Biochemist: The target is the flagellar protein FlgN from Alcaligenes: MSLQTCLADQRQTLLDFEQLLAEENTLLLRSFEPQELAQITLRKYQLVERIEQQDQARAQLLQARELENNLQGLRYAAEEDELEEELEQLIELSEKVRNASDNNRILVDTFLVDTQQNLDALEAFTGRNTFYDASGKTQNTQSSLSLKV

The starting binder is this nanobody: QVQLQESGGGLVQAGGSLRLSCAASGNIYKILNMGWYRQAPGKERELVASILPFDRIIYADSVKGRFTISRDNAKNTVYLQMNSLKPEDTAVYYCAALIALENEDDKENAEIYTYWGQGTQVTVSS

Backbone model:
């Protein structure tokens, strides 16, 4: 894999993440089905795992050039391959994604601090409750999971 | 199928300590959150502490500074260290988790459910 392909793949993953965070932000500002937030959360984990794998692949490309796995090494490698603009765009997008992620977390925190409805927060991720006892038996329960903004 | 197994409850004198454990087992793809709730006689069930997605930790105001939640990801186990226990902490303590089930055919659309343990009694005598 080339450095060009690696950076392009990371850019696409961050664009997907930015879109998902915009979807999450919109969801948090309206009434939503709990399953919607749970599925967004699972997709966020999947994107984070993909980013971690891409970070490791990039680190191996730098190691093969005997460069440190840090911004200085990455800038040097990008200069060698004439990818300086692509790298700066990736850094800018990474900061944008980080800011969006932090903003959504603040919205969740404000909700949890202002309410003492621990079950509502937990149930917001599913849309239905399934209980297991120590024997493995299940019991389904439905609840209202509307968030008011 | 997923099962939550709680342990560590019991009787303790005021000012004492207990450590609760909850282990999740079964067809687990991802634990999205996991934590502890409690219910005292005649009261509604309330949050005690939870580890939310991306390792965010929340505590009820009544337990901040006295209780510590932690996790061992290798064992799919969450712990609640309860120090400086008060008679007001007397309750049945429940483990609860939001879990995505393993689906080898379609991981992007994994089924996600809430699971509860059977509860463990904690009694704090004065």
């Amino acid at each position: 894999m080339s450095l060009q392909t690696c950076l392009a793949d990371q850019r696409q993953t961050l664009l997907d993440f930015e879109q998902l965070l915009a979807e999450e932000n919109t969801l948090l500002l309206r009434s939503f089905e709990p399953q919607e937030l749970a599925q967004i959360t699972l997709r966020k984990y999947q994107l984070v795992e993909r980013i971690e794998q891409q970070d490791q692949a990039r680190a191996q490309l730098l190691q093969a050039r005997e460069l440190e796995n840090n911004l200085q090494g990455l800038r040097y490698a990008a200069e060698e391959d004439e990818l300086e603009e692509e790298l700066e765009q990736l850094i800018e997008l990474s900061e944008k994604v980080r800011n969006a992620s932090d903003n959504n977390r603040i919205l969740v925190d404000t909700f949890l601090v202002d309410t003492q409805q621990n079950l509502d927060a937990l149930e917001a991720f599913t849309g239905r409750n399934t209980f297991y006892d120590a024997s493995g038996k299940t019991q389904n329960t439905q609840s209202s999971l509307s968030l008011k903004v | 199928q997923v099962q939550l197994q709680e342990s560590g409850g019991g009787l303790v004198q005021a000012g004492g300590s207990l450590r609760l454990s909850c282990a999740a087992s079964g067809n687990i793809y991802k634990i999205l959150n996991m934590g502890w709730y409690r219910q005292a006689p005649g009261k509604e069930r309330e949050l005690v502490a939870s580890i939310l997605p991306f390792d965010r930790i929340i505590y009820a105001d009544s337990v901040k500074g006295r209780f510590t939640i932690s996790r061992d990801n290798a064992k799919n186990t969450v712990y609640l260290q309860m120090n400086s226990l008060k008679p007001e902490d007397t309750a049945v303590y429940y483990c609860a988790a939001l879990i995505a089930l393993e689906n080898e055919d379609d991981k992007e659309n994994a089924e996600i459910y809430t699971y509860w343990g059977q509860g463990t009694q904690v009694t704090v005598s004065s």

Structural biologist: Every gain, loss or lack of change here is estimated by computation rather than measured, as is every structure.

Biochemist: Numbering each chain sequentially, what does Y29->W/K107->R do to the nanobody?

Structural biologist: The predicted effect is strongly negative, so the starting design remains our reference. There, Y29 in CDR1 rests against target L42 and hydrogen-bonds to target Q46, which also bonds to the backbone of K107 in CDR3. Tryptophan is bulkier and lacks tyrosine's hydroxyl, so it may fit poorly, but the mutant has no reliable pose to confirm that.

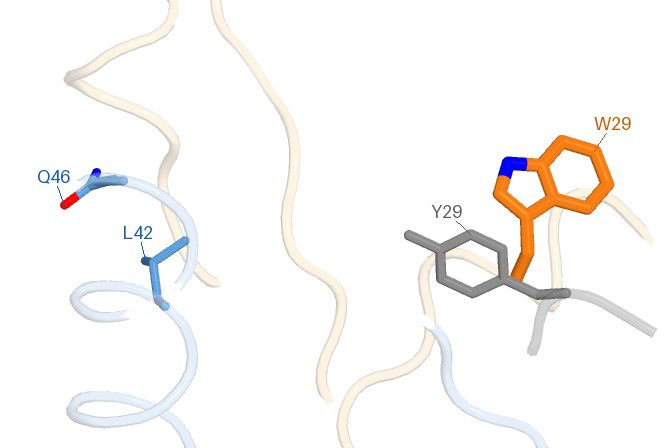
Y29->W is shown near target L42 and Q46, with the old side chain gray, the new one orange and target residues blue. These views use one predicted model apiece and draw its polar contacts as dashes; some don't hold up in repeat predictions, and the text doesn't count them.

Biochemist: What about Y29->R/A110->L?

Structural biologist: It has a large negative predicted effect, and the nanobody cannot be placed with confidence. Arginine would put a charge beside the target's hydrophobic L42. In CDR3, A110 bonds through its backbone to target Q39, and leucine might crowd that close approach. Either swap could be responsible.

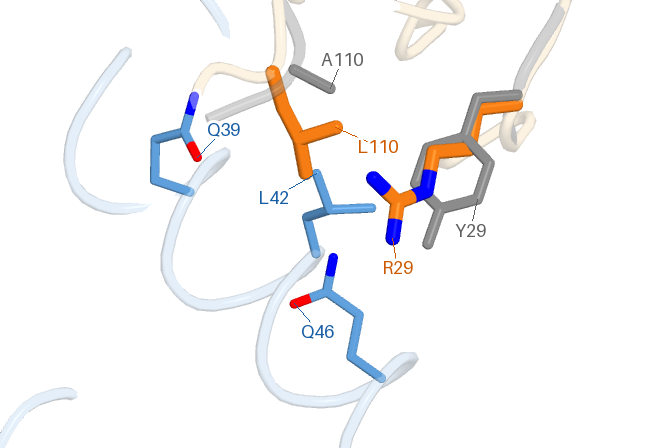
Y29->R/A110->L is overlaid on the reference pose beside target Q39, L42 and Q46.

Biochemist: How does I112->E/T114->Q fare in CDR3?

Structural biologist: The prediction is sharply negative, with no dependable pose. In the reference, binder I112 lies against target A38, Q39 and L42, while binder T114 touches target L122 and pairs backbones with target T130. Burying a carboxylate is usually costly, so glutamate may be unsuited to isoleucine's place, though its effect isn't separated from the glutamine's.

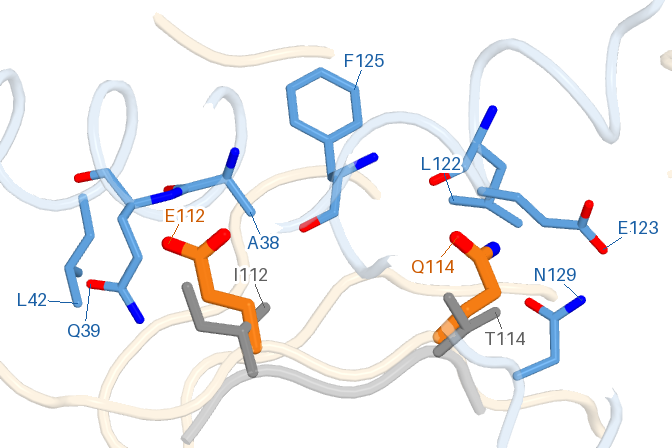
I112->E/T114->Q is superimposed on the reference pose, with target residues including A38, Q39, L42 and L122.

Biochemist: And F54->L/Y113->F?

Structural biologist: The predicted effect is strongly negative. F54 in CDR2 sits against target K44 and Y45. Leucine keeps the packing and backbone hydrogen bond with Y45 but loses K44. In CDR3, Y113 only grazes target T126 and R128, and phenylalanine finds no lasting contact. The nanobody moves, and a new salt bridge from its K30 to target E49 evidently doesn't compensate. Leucine may cover this surface less well than a flat ring.

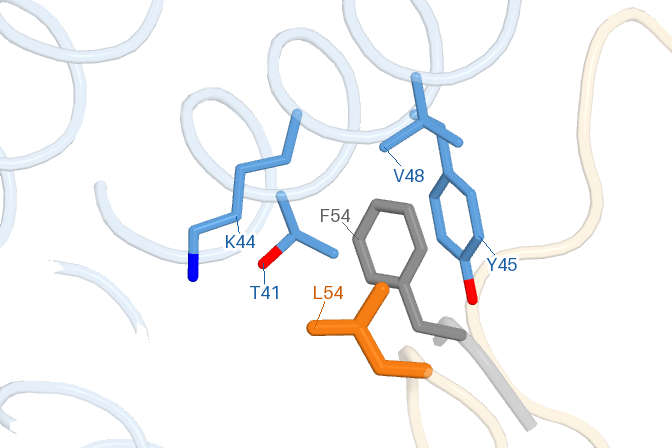
F54->L is shown with target T41, K44, Y45 and V48.

Biochemist: What happens with N33->L/F54->Q?

Structural biologist: This mutant is heavily negative in the prediction, and its placement is uncertain. N33 in CDR1 only brushes target L122, so it has little contact to lose. Trading the binder's F54 ring for a polar amide could remove much more packing, but the pair doesn't establish that.

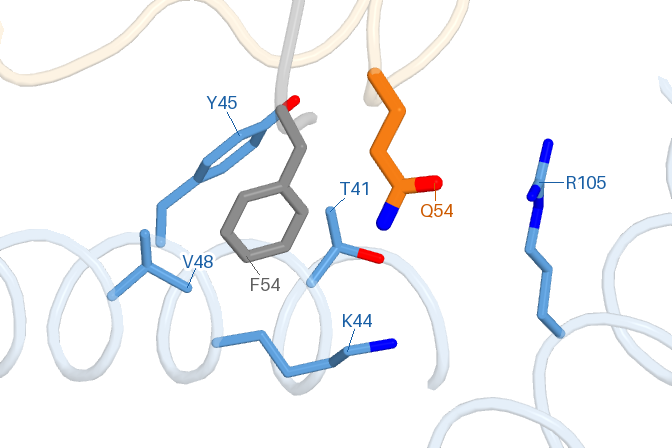
F54->Q appears among target T41, K44, Y45, V48 and R105.

Biochemist: What do you get for Y29->D/F54->I?

Structural biologist: A large negative predicted effect, without a trustworthy pose. The binder gives up the ring against target L42 and the ring against target K44 and Y45. Short, charged aspartate and branched isoleucine probably make poor substitutes for those broad surfaces.

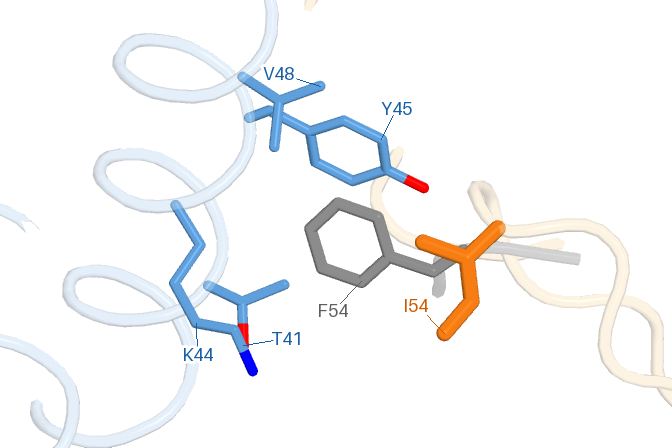
F54->I is laid over the reference pose near target T41, K44, Y45 and V48.

Biochemist: How about I28->V/N33->I in CDR1?

Structural biologist: The predicted effect is positive, and this mutant becomes the reference. Binder position 28 has no persistent contact before or after, but I33 now leans on target Q116. The pose adjusts so that binder Y37 also packs against Q116, binder S50 hydrogen-bonds to it, and binder Y113 meets target T126. Isoleucine may help enclose the glutamine's hydrocarbon stem, although valine could contribute indirectly.

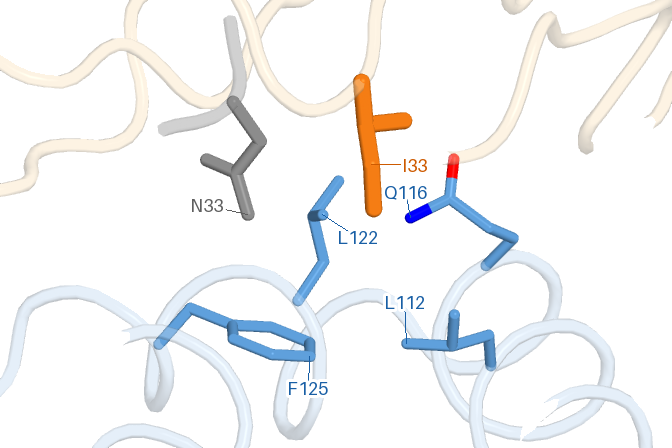
N33->I is shown with target L112, Q116, L122 and F125.

Biochemist: On that background, what does R56->K/N103->D do?

Structural biologist: Its predicted effect is positive, so both swaps join the reference. R56 in CDR2 packs against target D109 and forms a salt bridge with it. In a shifted pose, lysine keeps only the packing. Position 103 in CDR3 has no stable target contact with either side chain. These contacts don't explain the gain.

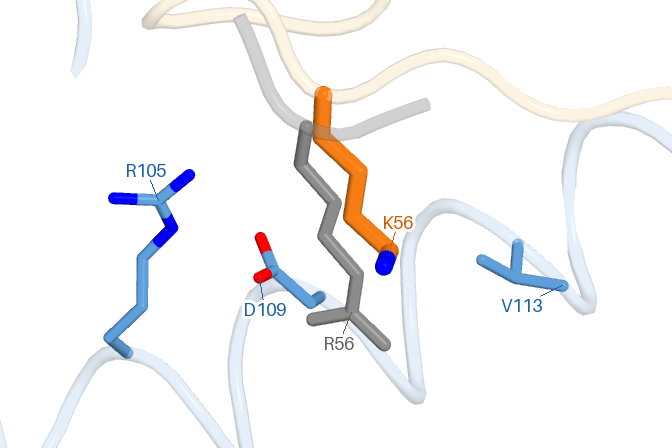
R56->K appears beside target R105, D109 and V113.

Biochemist: What is the result of K107->Q/Y115->Q?

Structural biologist: The prediction is strongly negative, and no convincing pose emerges. In the reference's CDR3, the K107 backbone bonds to target Q46, and Y115 lies against target N140. Glutamine could in principle keep a backbone bond, so lost ring packing or an altered loop shape may be involved.

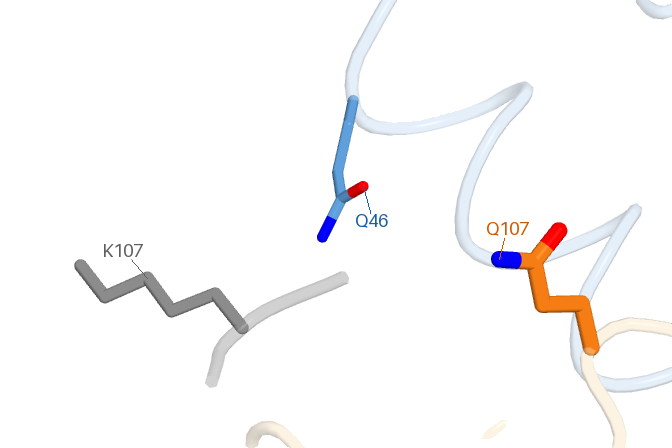
K107->Q is overlaid on the reference pose next to target Q46.

Biochemist: And I33->Y/Y113->R?

Structural biologist: Here the predicted effect is negative. Binder Y33 retains the packing against target Q116 and adds a hydrogen bond, but binder S50 loses its own bond to that residue. The larger ring may disturb the arrangement around the glutamine. Binder position 113 stays peripheral, skimming target F125 and T126 instead of T126 and R128.

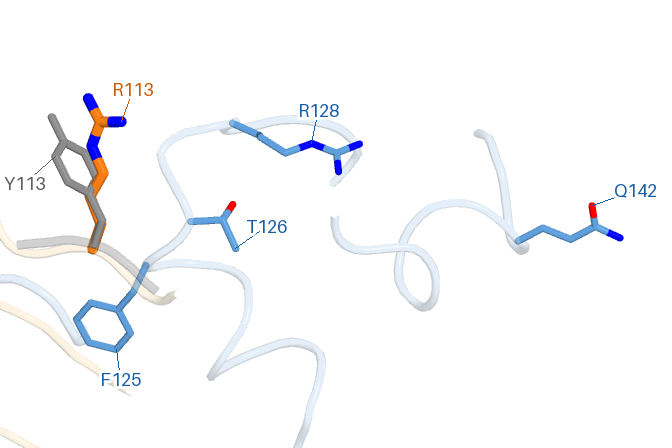
Y113->R is shown near target F125, T126, R128 and Q142.

Biochemist: How does Y113->E/Y115->L compare?

Structural biologist: The predicted effect is roughly neutral, and the reference stays. Binder E113 turns a glancing contact with target R128 into a salt bridge. Meanwhile, binder L115 loses the tyrosine's contact with target N140, and the backbone of binder I112 loses a hydrogen bond to target Q35. The gain and losses may cancel.

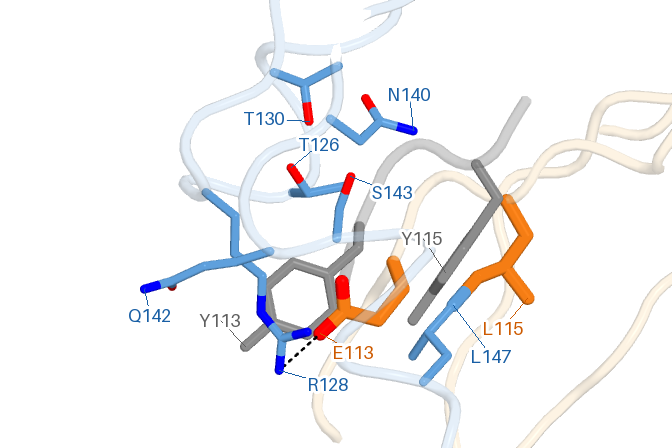
Y113->E/Y115->L is shown with target residues including T126, R128 and N140.

Biochemist: What about F54->D/A100->L?

Structural biologist: That gives a large negative predicted effect, leaving the pose unresolved. Aspartate removes the binder's ring from target K44 and Y45, and any attraction to the lysine seems insufficient. A100 in CDR3 already touches target L42, so leucine might also be too large there.

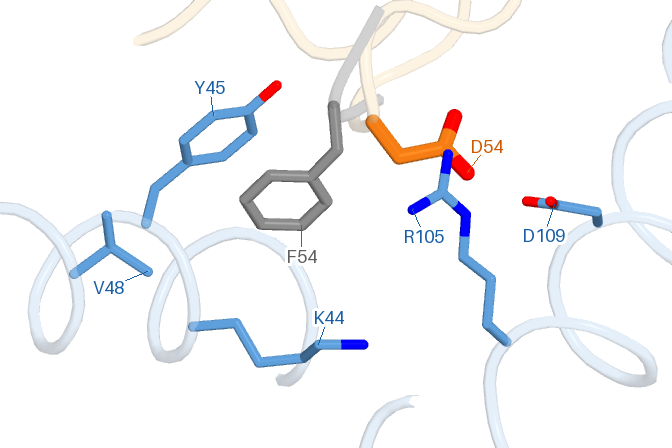
F54->D is superimposed on the reference pose among target K44, Y45, V48, R105 and D109.

Biochemist: What does S50->A/L98->N give?

Structural biologist: A strongly negative prediction, with no reliable placement. Alanine lacks the hydroxyl that lets S50 in CDR2 bond to target Q116. Asparagine puts a polar amide where L98 in CDR3 meets target F125. Each swap plausibly spoils a chemical match, one polar and the other hydrophobic.

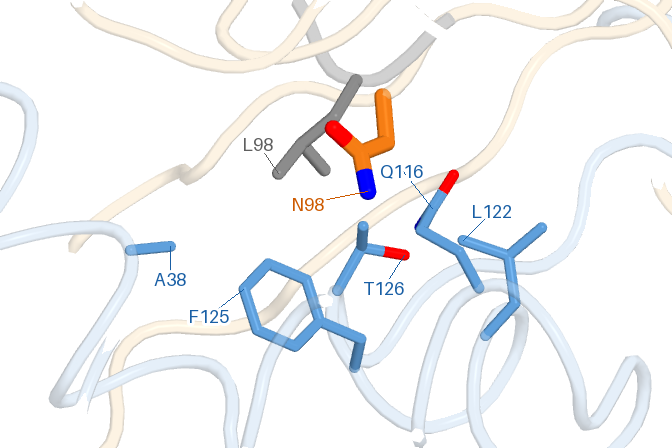
L98->N is laid over the reference pose with target A38, Q116, L122, F125 and T126.

Biochemist: And Y113->E/T114->Y?

Structural biologist: The predicted effect is positive, making this the new reference. Binder T114 touches target T126, whereas Y114, with the pose shifted, lies against target L122 and F125 and hydrogen-bonds to target Q116. Tyrosine seems suited to this spot, offering a ring to the hydrophobic residues and a hydroxyl to the amide. Binder E113 only skims target T126, G127 and R128, with no salt bridge this time. That points toward Y114, although no mutant tests it alone.

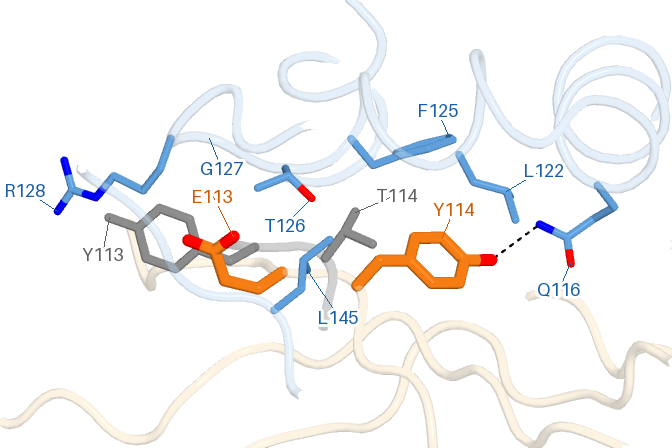
Y113->E/T114->Y appears with target residues including Q116, L122, F125 and R128.

Biochemist: How does L52->H/F54->M do in CDR2?

Structural biologist: It comes out strongly negative in the prediction, and its pose is uncertain. In the reference, binder L52 nestles against target L112, V113 and Q116. Binder F54 covers target K44 and Y45, while its backbone bonds to target Y45 and R105. Histidine may be too polar for leucine's patch, and flexible methionine may replace a rigid ring poorly.

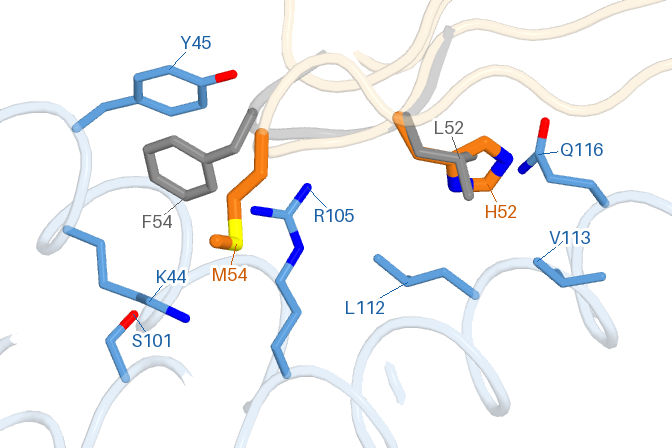
L52->H/F54->M is overlaid on the reference pose, with target residues including K44, Y45, L112, V113 and Q116.

Biochemist: What happens with Y29->D/Y114->A?

Structural biologist: The predicted effect is large and negative, with no credible pose. Alanine is presumably too small to span target Q116, L122 and F125 as binder Y114 does. Aspartate also replaces the binder's ring beside target L42 and Q46 with a charge, so the loss can't be assigned to one site.

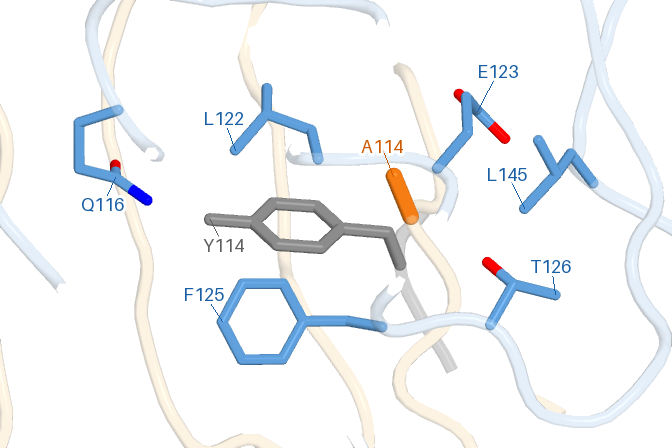
Y114->A is superimposed on the reference pose near target residues including Q116, L122 and F125.

Biochemist: What about P53->I/K56->R?

Structural biologist: Its predicted effect is strongly negative. P53 in CDR2 contacts target T41, Y45 and L112, but isoleucine keeps only Y45. Binder position 56 touches target D109 either way. As the pose moves, binder K30 leaves target L42, binder L32 leaves target Y45, and binder Y37 loses a hydrogen bond to target Q116. A new hydrogen bond from binder K30 to target Y45 and a salt bridge from binder E108 to target R50 don't make up for it. Proline may hold the loop in a useful shape, though the return to arginine could also matter.

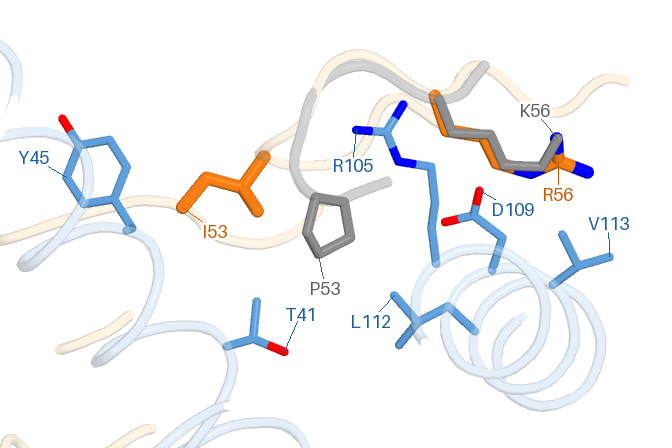
P53->I/K56->R is shown with target T41, Y45, R105, D109, L112 and V113.

Biochemist: Which design is best overall?

Structural biologist: The one carrying I28->V/N33->I/R56->K/N103->D/Y113->E/T114->Y. Its predicted effect relative to the start is strongly positive, and its interface is modelled with confidence. Its sequence is: QVQLQESGGGLVQAGGSLRLSCAASGNVYKILIMGWYRQAPGKERELVASILPFDKIIYADSVKGRFTISRDNAKNTVYLQMNSLKPEDTAVYYCAALIALEDEDDKENAEIEYYWGQGTQVTVSS

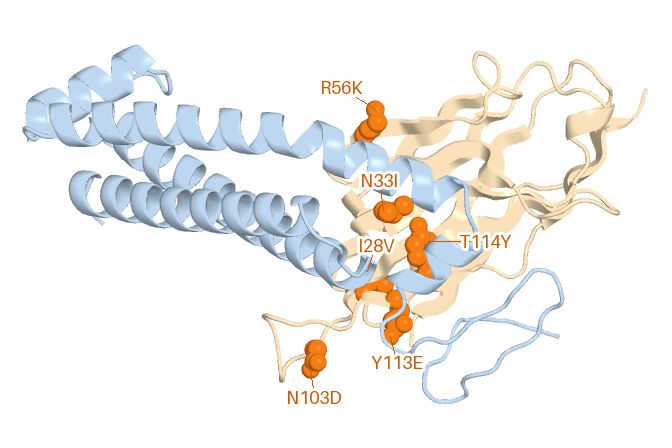
The whole complex shows the target in pale blue and the binder in pale orange, with side chains that differ from the start as orange spheres.

Biochemist: So what does this target want from a binder?

Structural biologist: The predictions favor close packing along its helices, supported by well-placed hydrogen bonds. Around target L42 and Y45, that means aromatic rings at binder positions 29 and 54, proline at 53, a small residue at 100, and the hydrocarbon surfaces of K30, L32 and I112.

Along the target stretch from L112 to F125, they favor hydrophobic side chains at binder positions 33, 52 and 98, alongside framework Y37 and W116. Target Q116 is the focus there, with binder I33 against it and the hydroxyls of binder Y37, S50 and Y114 bonding to it. The Y114 ring also covers target L122 and F125.

They disfavor mutants that replace those rings, even with other hydrophobic residues, or put polar or charged groups at binder positions 52, 98 and 112. Gaining a peripheral salt bridge while losing packing brings no predicted benefit. Since every mutant pairs its swaps, these preferences for individual positions remain inferences.